User: How can a small helical binder grip a site where greasy side chains lie among exposed backbone groups and charges? The target is an SCP2 domain-containing protein from Rhabditida, possibly a single domain of it.

Target: MGALKSDVVFSEIKERIAEEKDLVKKVASSFRISVTGEDGTVKKWTIDTKSQPPYVGHDERSVEVEINIKDSDFMNIAAGKLKPDQAFMQGKMKLKGNIAKAMKLKTLLDPKMLKAKI

Starting minibinder, 94 residues: SEELIRELRELEEILAEKMPEEARGQFHIYFKRYLEYVRDNPPEKYFTEETPLSFVKLAISVLKDEGIKFTEQQVRDIVQEAINFYKKWKKEQQ

Predicted structure:
Amino acid sequence: MGALKSDVVFSEIKERIAEEKDLVKKVASSFRISVTGEDGTVKKWTIDTKSQPPYVGHDERSVEVEINIKDSDFMNIAAGKLKPDQAFMQGKMKLKGNIAKAMKLKTLLDPKMLKAKI
Amino acid sequence: SEELIRELRELEEILAEKMPEEARGQFHIYFKRYLEYVRDNPPEKYFTEETPLSFVKLAISVLKDEGIKFTEQQVRDIVQEAINFYKKWKKEQQ
């Protein structure tokens, strides 16, 4: 009951923002992503590409964008099966904060970029 | 606010009239998501010139991905209405 499928994606994002300075500059935003598992368990992730060093973890710091999404929907975005803008329009991704900054999540979850690290 | 939501419902109807007819039903569904966003994001902090325009551009993009064809004139007219709305709203807040 503790592990979500999305955990591996956040781990990959953490590695990418530690290694890719251009990705950090391109995103230049801070997010709280609350992922809900099938059993209703909510796991909150902070992604801060504005801090030095960049951060991925569970610290509850102030962020620019808050995102609420199901674990399965998040995994579909990470796999390239669902675009973030489609998820927003379909009500699968709930947003607080700037819409344009929220869409920068697609840069962090770009399947081509994730595949390139394999 | 109630006032912004009421004015956005007016914008919704104006935008729907400029949409391809086959997109109108789905556009109203998407606009409902935008109204939910606006309610969650207080206008004094988050409602800016970019917000209506950003939504409209996003909605057009998603509808195109779903197979809707827009003419260049339709896109320009829809974008201009979003810009006009913000200018009107801004004047009313003075």
């Amino acid at each position: 009951m503790g592990a979500l499928k999305s955990d591996v994606v956040f781990s990959e994002i953490k590695e990418r923002i530690a290694e890719e300075k251009d990705l950090v500059k391109k995103v230049a935003s801070s997010f709280r992503i609350s992922v809900t598992g099938e059993d209703g368990t909510v796991k909150k992730w902070t992604i801060d590409t504005k801090s030095q060093p960049p951060y991925v973890g569970h610290d509850e710091r102030s962020v620019e964008v808050e995102i609420n999404i199901k674990d399965s929907d998040f995994m579909n975005i990470a796999a390239g099966k669902l675009k973030p803008d489609q998820a927003f329009m379909q009500g699968k991704m709930k947003l607080k904060g700037n819409i344009a900054k929220a869409m920068k999540l697609k840069t962090l979850l770009d399947p081509k970029m994730l595949k390139a690290k394999i | 606010s109630e006032e912004l939501i009421r004015e956005l419902r007016e914008l919704e109807e104006i935008l729907a009239e400029k949409m391809p007819e086959e997109a109108r039903g789905q556009f109203h569904i998407y606009f409902k998501r935008y109204l939910e966003y606006v309610r969650d994001n207080p206008p004094e902090k988050y409602f800016t010139e970019e917000t209506p325009l950003s939504f409209v551009k996003l909605a057009i993009s998603v509808l195109k991905d779903e197979g809707i064809k827009f003419t260049e004139q339709q896109v320009r007219d829809i974008v201009q209405e979003a810009i006009n709305f913000y200018k009107k709203w801004k004047k009313e807040q003075q």

Expert: It has to cover the target's nonpolar Phe88, Met89 and Ile99 without leaving nearby polar groups stranded. Every structure and binding effect here comes from computation rather than measurement. Each variant is compared with the parent, the best design so far.

User: What does p.Tyr46Gln do? This binder loop tyrosine rests against target Gly97.

Expert: The change is predicted to be harmless but brings no gain, so the parent stays. Glutamine still reaches target Gly97, suggesting that this contact needs no ring.

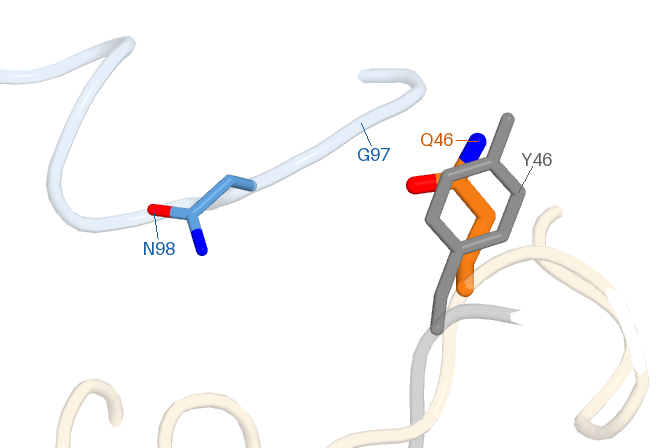
The p.Tyr46Gln change beside target Gly97 and Asn98, with the old side chain gray, the new one orange and target residues blue. Only one of the repeated predictions is pictured each time, with dashes for its possible hydrogen bonds; only those that persist from model to model count as bonds in the text.

User: And p.Tyr30Val, in binder helix 2, where tyrosine lies against target Met89?

Expert: It comes out behind in the prediction. Valine also touches target Met89, so the contacts do not explain the loss. Its beta-branched shape may sit poorly in a helix.

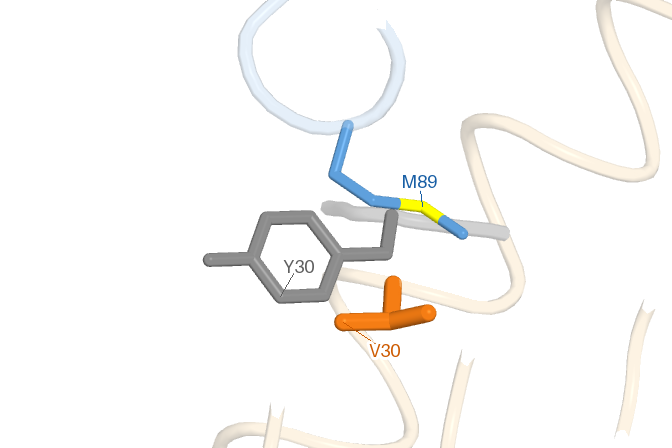
The p.Tyr30Val change beside target Met89.

User: In the same helix, Arg33 only grazes target Phe88, Met89, Gln90 and Gly91. What about p.Arg33Asn?

Expert: This is predicted to boost binding, and the variant becomes the parent. Asparagine hydrogen bonds to the backbone of target Met89 and meets target Gly91, while binder Ala59 gains contact with that methionine. A short amide probably suits this backbone better than a long, flexible arginine.

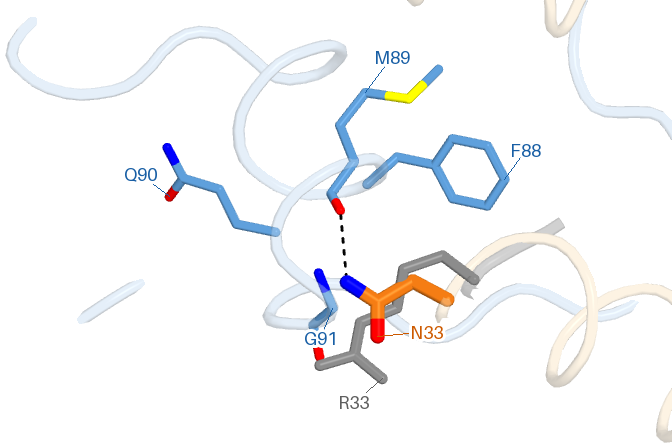
The p.Arg33Asn change beside target Phe88, Met89, Gln90 and Gly91.

User: What if p.Asn33Gln lengthens the amide that bonds to target Met89?

Expert: The variant is inferior by the score, so Asn33 stays. Glutamine touches target Met89, Gln90 and Gly91 and hydrogen bonds to target Lys94, but the backbone bond disappears, and binder Leu58 and Ala59 lose the methionine. The extra methylene apparently carries the amide past its partner.

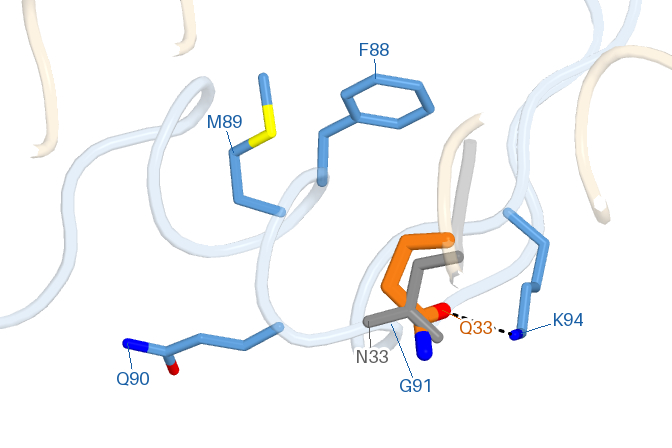
The p.Asn33Gln change beside target Met89, Gln90, Gly91 and Lys94.

User: How does p.Pro52Leu/p.Ser54Thr/p.Leu58Ala fare? In binder helix 3, Pro52 has no lasting target contact, Ser54 brushes target Ile99 and Ala100, and Leu58 leans on target Met89 and Met103.

Expert: It comes out ahead in the prediction, and all three changes carry forward. Thr54 settles against target Ile99 and Ala100, Ala58 only skims target Asp85 and Met89, and Leu52 stays off the interface. Elsewhere, binder Tyr37 gains a hydrogen bond to the backbone of target Ile99, binder Tyr46 and Glu50 reach target Asn98 and Ala100 respectively, and binder Asp65 no longer sits near the like charge of target Asp85. The helix may seat more snugly, though no single change can take the credit.

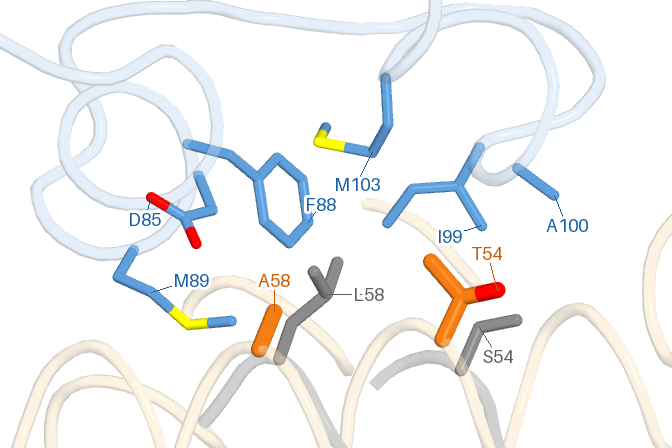
The p.Ser54Thr/p.Leu58Ala changes beside target Asp85, Met89, Ile99, Ala100 and Met103.

User: What about p.Tyr30Ala, removing the ring that touches target Met89?

Expert: Affinity is expected to stay about level, and the parent is kept. Alanine still touches the methionine, and binder Phe55 picks up target Phe88. The ring seems dispensable in this parent, which fits valine's trouble being shape rather than size.

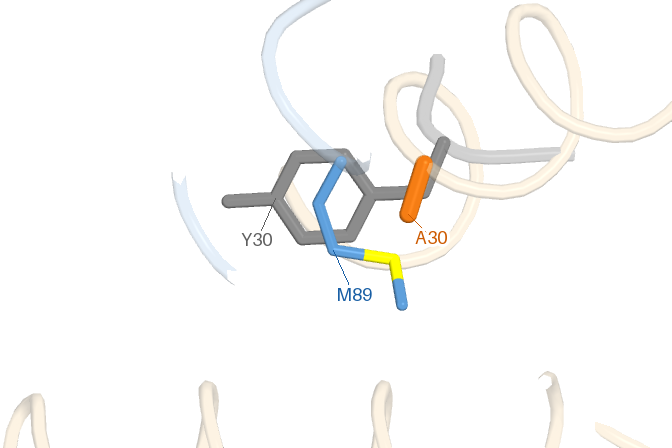
The p.Tyr30Ala change beside target Met89.

User: Binder Tyr46 now covers target Gly97 and Asn98. What follows from p.Tyr46Ser?

Expert: It is expected to reduce affinity. Serine makes no persistent contact with the target. Since glutamine is tolerated in the starting design, reach probably matters more here than aromaticity.

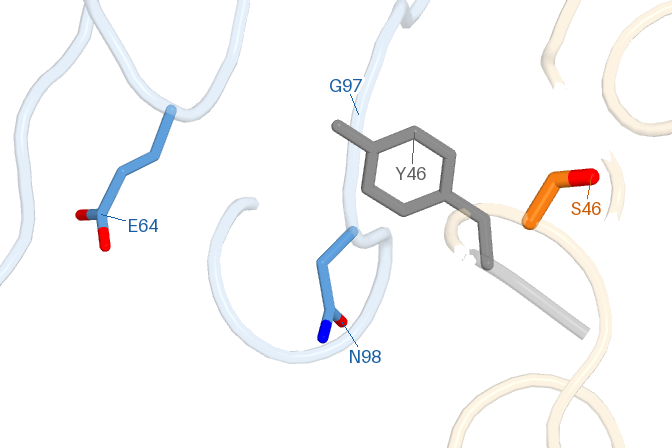
The p.Tyr46Ser change beside target Glu64, Gly97 and Asn98.

User: Consider p.Asn41Lys/p.Thr51Ser/p.Ala59Tyr. The binder's loop residue Asn41 bonds to the backbone of target Leu95 and Gly97 and touches target Lys96. In helix 3, Thr51 meets target Ile99, and Ala59 meets target Met89.

Expert: The combination is predicted to be very harmful. Lys41 keeps the other contacts but lacks the bond to target Gly97, while Ser51 and Tyr59 retain their partners. Binder Tyr37 stops nestling against target Ile99, and binder Ala58 gains target Asp85. The missing bond or crowding by the new tyrosine could be responsible.

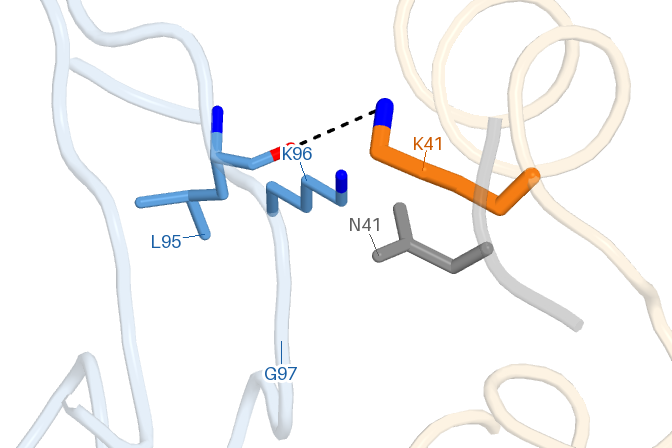
The p.Asn41Lys change beside target Leu95, Lys96 and Gly97.

User: And p.Tyr30Ile/p.Phe55Asn/p.Glu66Thr? Binder Tyr30 and Phe55 both contact target Met89, and binder Glu66 grazes target Gln90.

Expert: This falls far behind in the prediction. No reliable bound arrangement emerges, so new contacts cannot be read. Replacing a nonpolar ring in helix 3 with an amide is a plausible cause, as is adding beta-branched residues to helices.

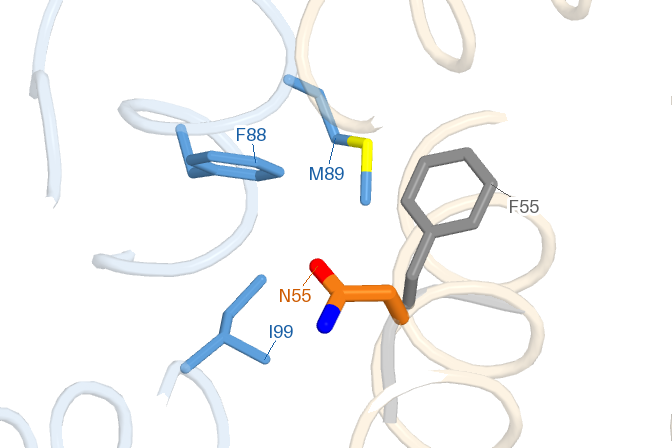
The p.Phe55Asn change, overlaid on the parent's pose, beside target Phe88, Met89 and Ile99.

User: What of p.Arg39Lys/p.Glu49Leu/p.Lys88Glu, in binder helices 2, 3 and 4? None of these residues consistently touches the target.

Expert: Together they are predicted to be harmless, without displacing the parent. The replacements also stay off the target, which probably explains why even a charge reversal is tolerated.

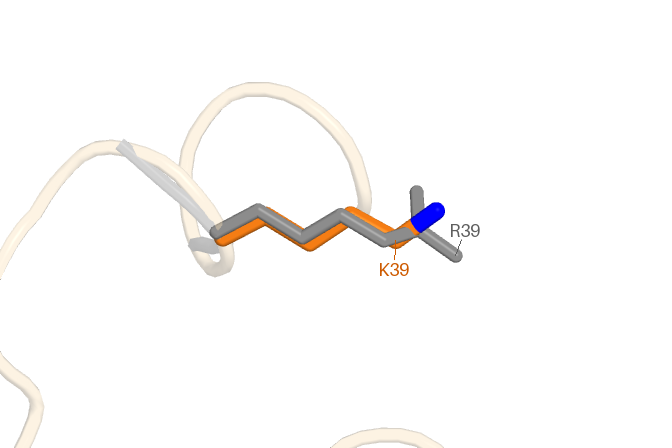
The p.Arg39Lys change, with no target residue near enough to draw.

User: How about p.Asn33Phe/p.Asn41Asp/p.Ser61Asn? Both binder asparagines bond to target backbone, and Ser61, in helix 3, skims target Asp85.

Expert: The variant is far inferior by the score, and its placement on the target is uncertain. Neither phenylalanine nor charged aspartate can donate a side-chain hydrogen bond, so lost backbone recognition is a reasonable guess.

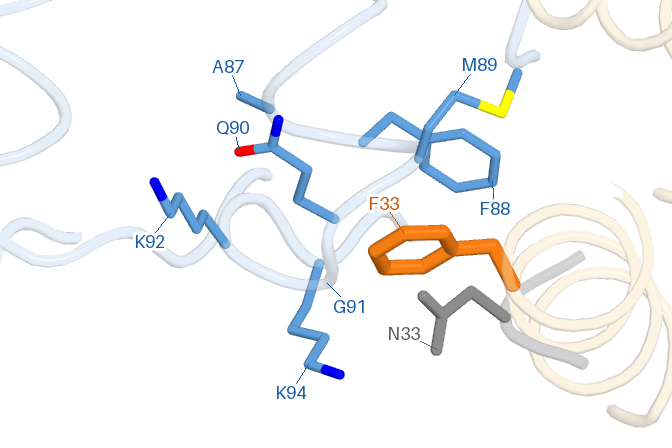
The p.Asn33Phe change, overlaid on the parent's pose, beside target Phe88, Met89, Gly91 and Lys94.

User: Take p.Asn33Ser/p.Thr51Val/p.Ala58Lys. Binder Asn33 bonds to target Met89, binder Thr51 touches target Ile99, and binder Ala58 brushes target Asp85 and Met89.

Expert: These changes are predicted to diminish binding sharply. Ser33 bonds to the backbone of target Phe88, Met89 and Gly91, Val51 keeps its partner, and Lys58 forms a salt bridge with target Asp85. However, binder Tyr37 loses its bond to target Ile99, and binder Glu50 and Val62 lose target Ala100 and Asp85 respectively. The new interactions may come at the cost of the overall fit.

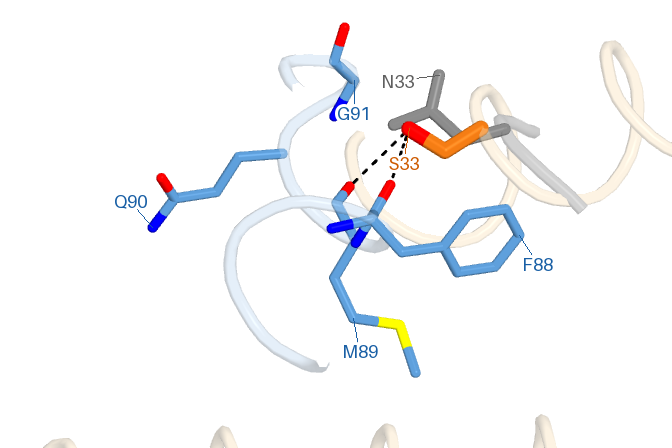
The p.Asn33Ser change beside target Phe88, Met89, Gln90 and Gly91.

User: What does p.Tyr37Ala do? This helix 2 tyrosine lies against target Phe88, Leu95 and Ile99 and bonds to the backbone of target Gly97 and Ile99.

Expert: It is expected to reduce affinity greatly. Alanine scarcely reaches target Leu95, and binder Asn41 loses its bond to that residue too. Tyrosine likely serves both sides of the site's chemistry, its ring covering nonpolar surface while its hydroxyl satisfies backbone.

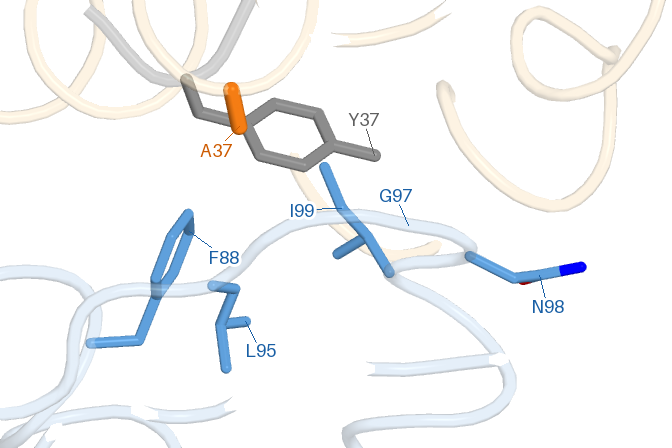
The p.Tyr37Ala change beside target Phe88, Leu95, Gly97 and Ile99.

User: And p.Tyr30Phe/p.Asn33Ala/p.Tyr46Gln? Binder Tyr30 and Asn33 engage target Met89, while binder Tyr46 covers target Gly97 and Asn98.

Expert: The set is predicted to be harmful. Phe30 and Ala33 touch target Met89 without the backbone bond, and Gln46 meets target Gly97 and bonds to the backbone of target Asn98. Binder Asn41 and Val62 lose target Lys96 and Met89 respectively. Removing Asn33 is a likely cause, though it is not isolated.

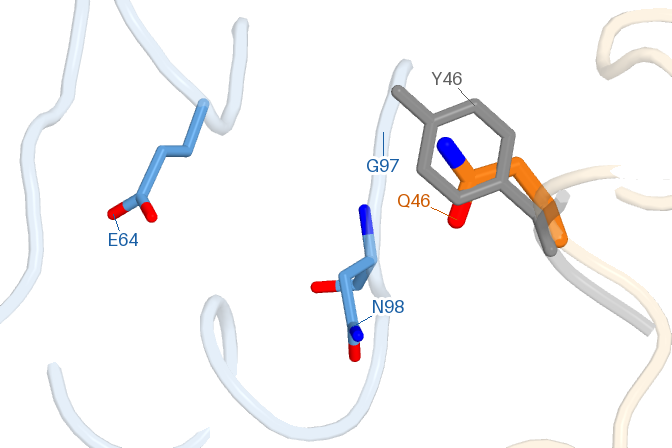
The p.Tyr46Gln change beside target Glu64, Gly97 and Asn98.

User: What about p.Tyr30Met/p.Asn33Glu/p.Glu50Tyr? It replaces the same partners of target Met89, plus the helix 3 glutamate resting on target Ala100.

Expert: In the prediction, it comes out behind. Met30 and Tyr50 keep their partners. Glu33 touches target Met89 and Gly91 and forms a salt bridge with target Lys94, but the backbone bond goes, as does binder Ala59's contact with the methionine. As with glutamine, reaching that lysine seems a poor trade, although the other changes may contribute.

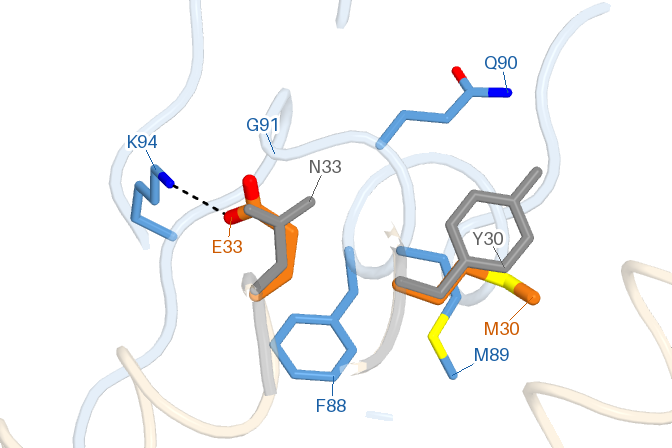
The p.Tyr30Met/p.Asn33Glu changes beside target Met89, Gly91 and Lys94.

User: Binder Tyr34, in helix 2, makes only glancing contact with target Phe88. How does p.Tyr34Ile fare?

Expert: It is predicted to diminish binding severely. Isoleucine touches target Met89, and binder Phe55 gains target Phe88 and Ile99, but binder Tyr37 loses its backbone bond to the latter. Tyr34 may hold neighbouring interface residues in position, or beta-branching may again disturb this helix.

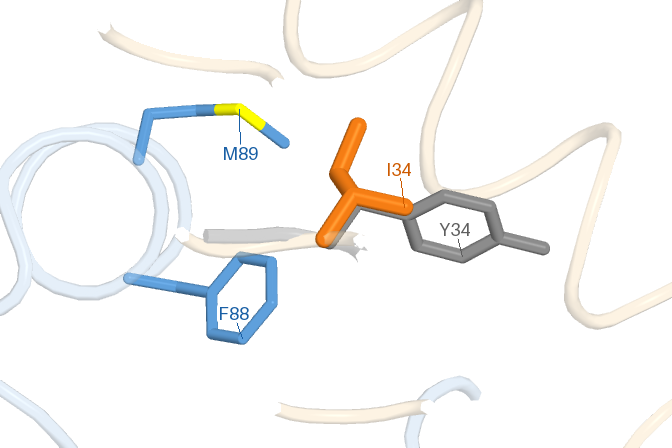
The p.Tyr34Ile change beside target Phe88 and Met89.

User: Which design is best overall?

Expert: The one carrying p.Arg33Asn/p.Pro52Leu/p.Ser54Thr/p.Leu58Ala. It is far superior to the start by the score, and its interface is confidently modelled.

Final sequence: SEELIRELRELEEILAEKMPEEARGQFHIYFKNYLEYVRDNPPEKYFTEETLLTFVKAAISVLKDEGIKFTEQQVRDIVQEAINFYKKWKKEQQ

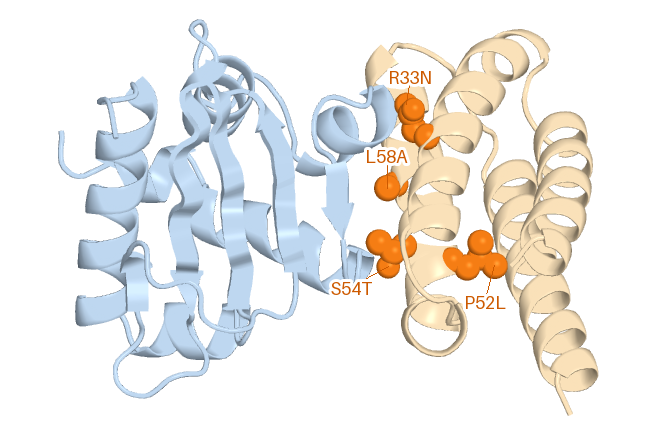
The final complex, with the target pale blue, the binder pale orange and side chains that differ from the start as orange spheres.

User: What does this target want from a binder?

Expert: The predictions favor hydrogen bonds to its backbone, set among close nonpolar contacts. In the binder, that means tyrosine at 37, asparagine at 33 and probably 41, Tyr34 as likely support, and enough length at 46 to reach target Gly97. Binder Phe55, Ala59 and Val62 surround target Met89, and binder Thr51 and Thr54 cover target Ile99, alongside a small residue at 58, though none of these is tested alone. Binder Glu36 and Asp65 pair with target Lys94 and Lys83 respectively.

The predictions disfavor longer side chains at binder position 33, truncation at 37 or 46, and beta-branched residues at 30 or 34. New salt bridges appear not to pay when they come with the loss of existing backbone bonds.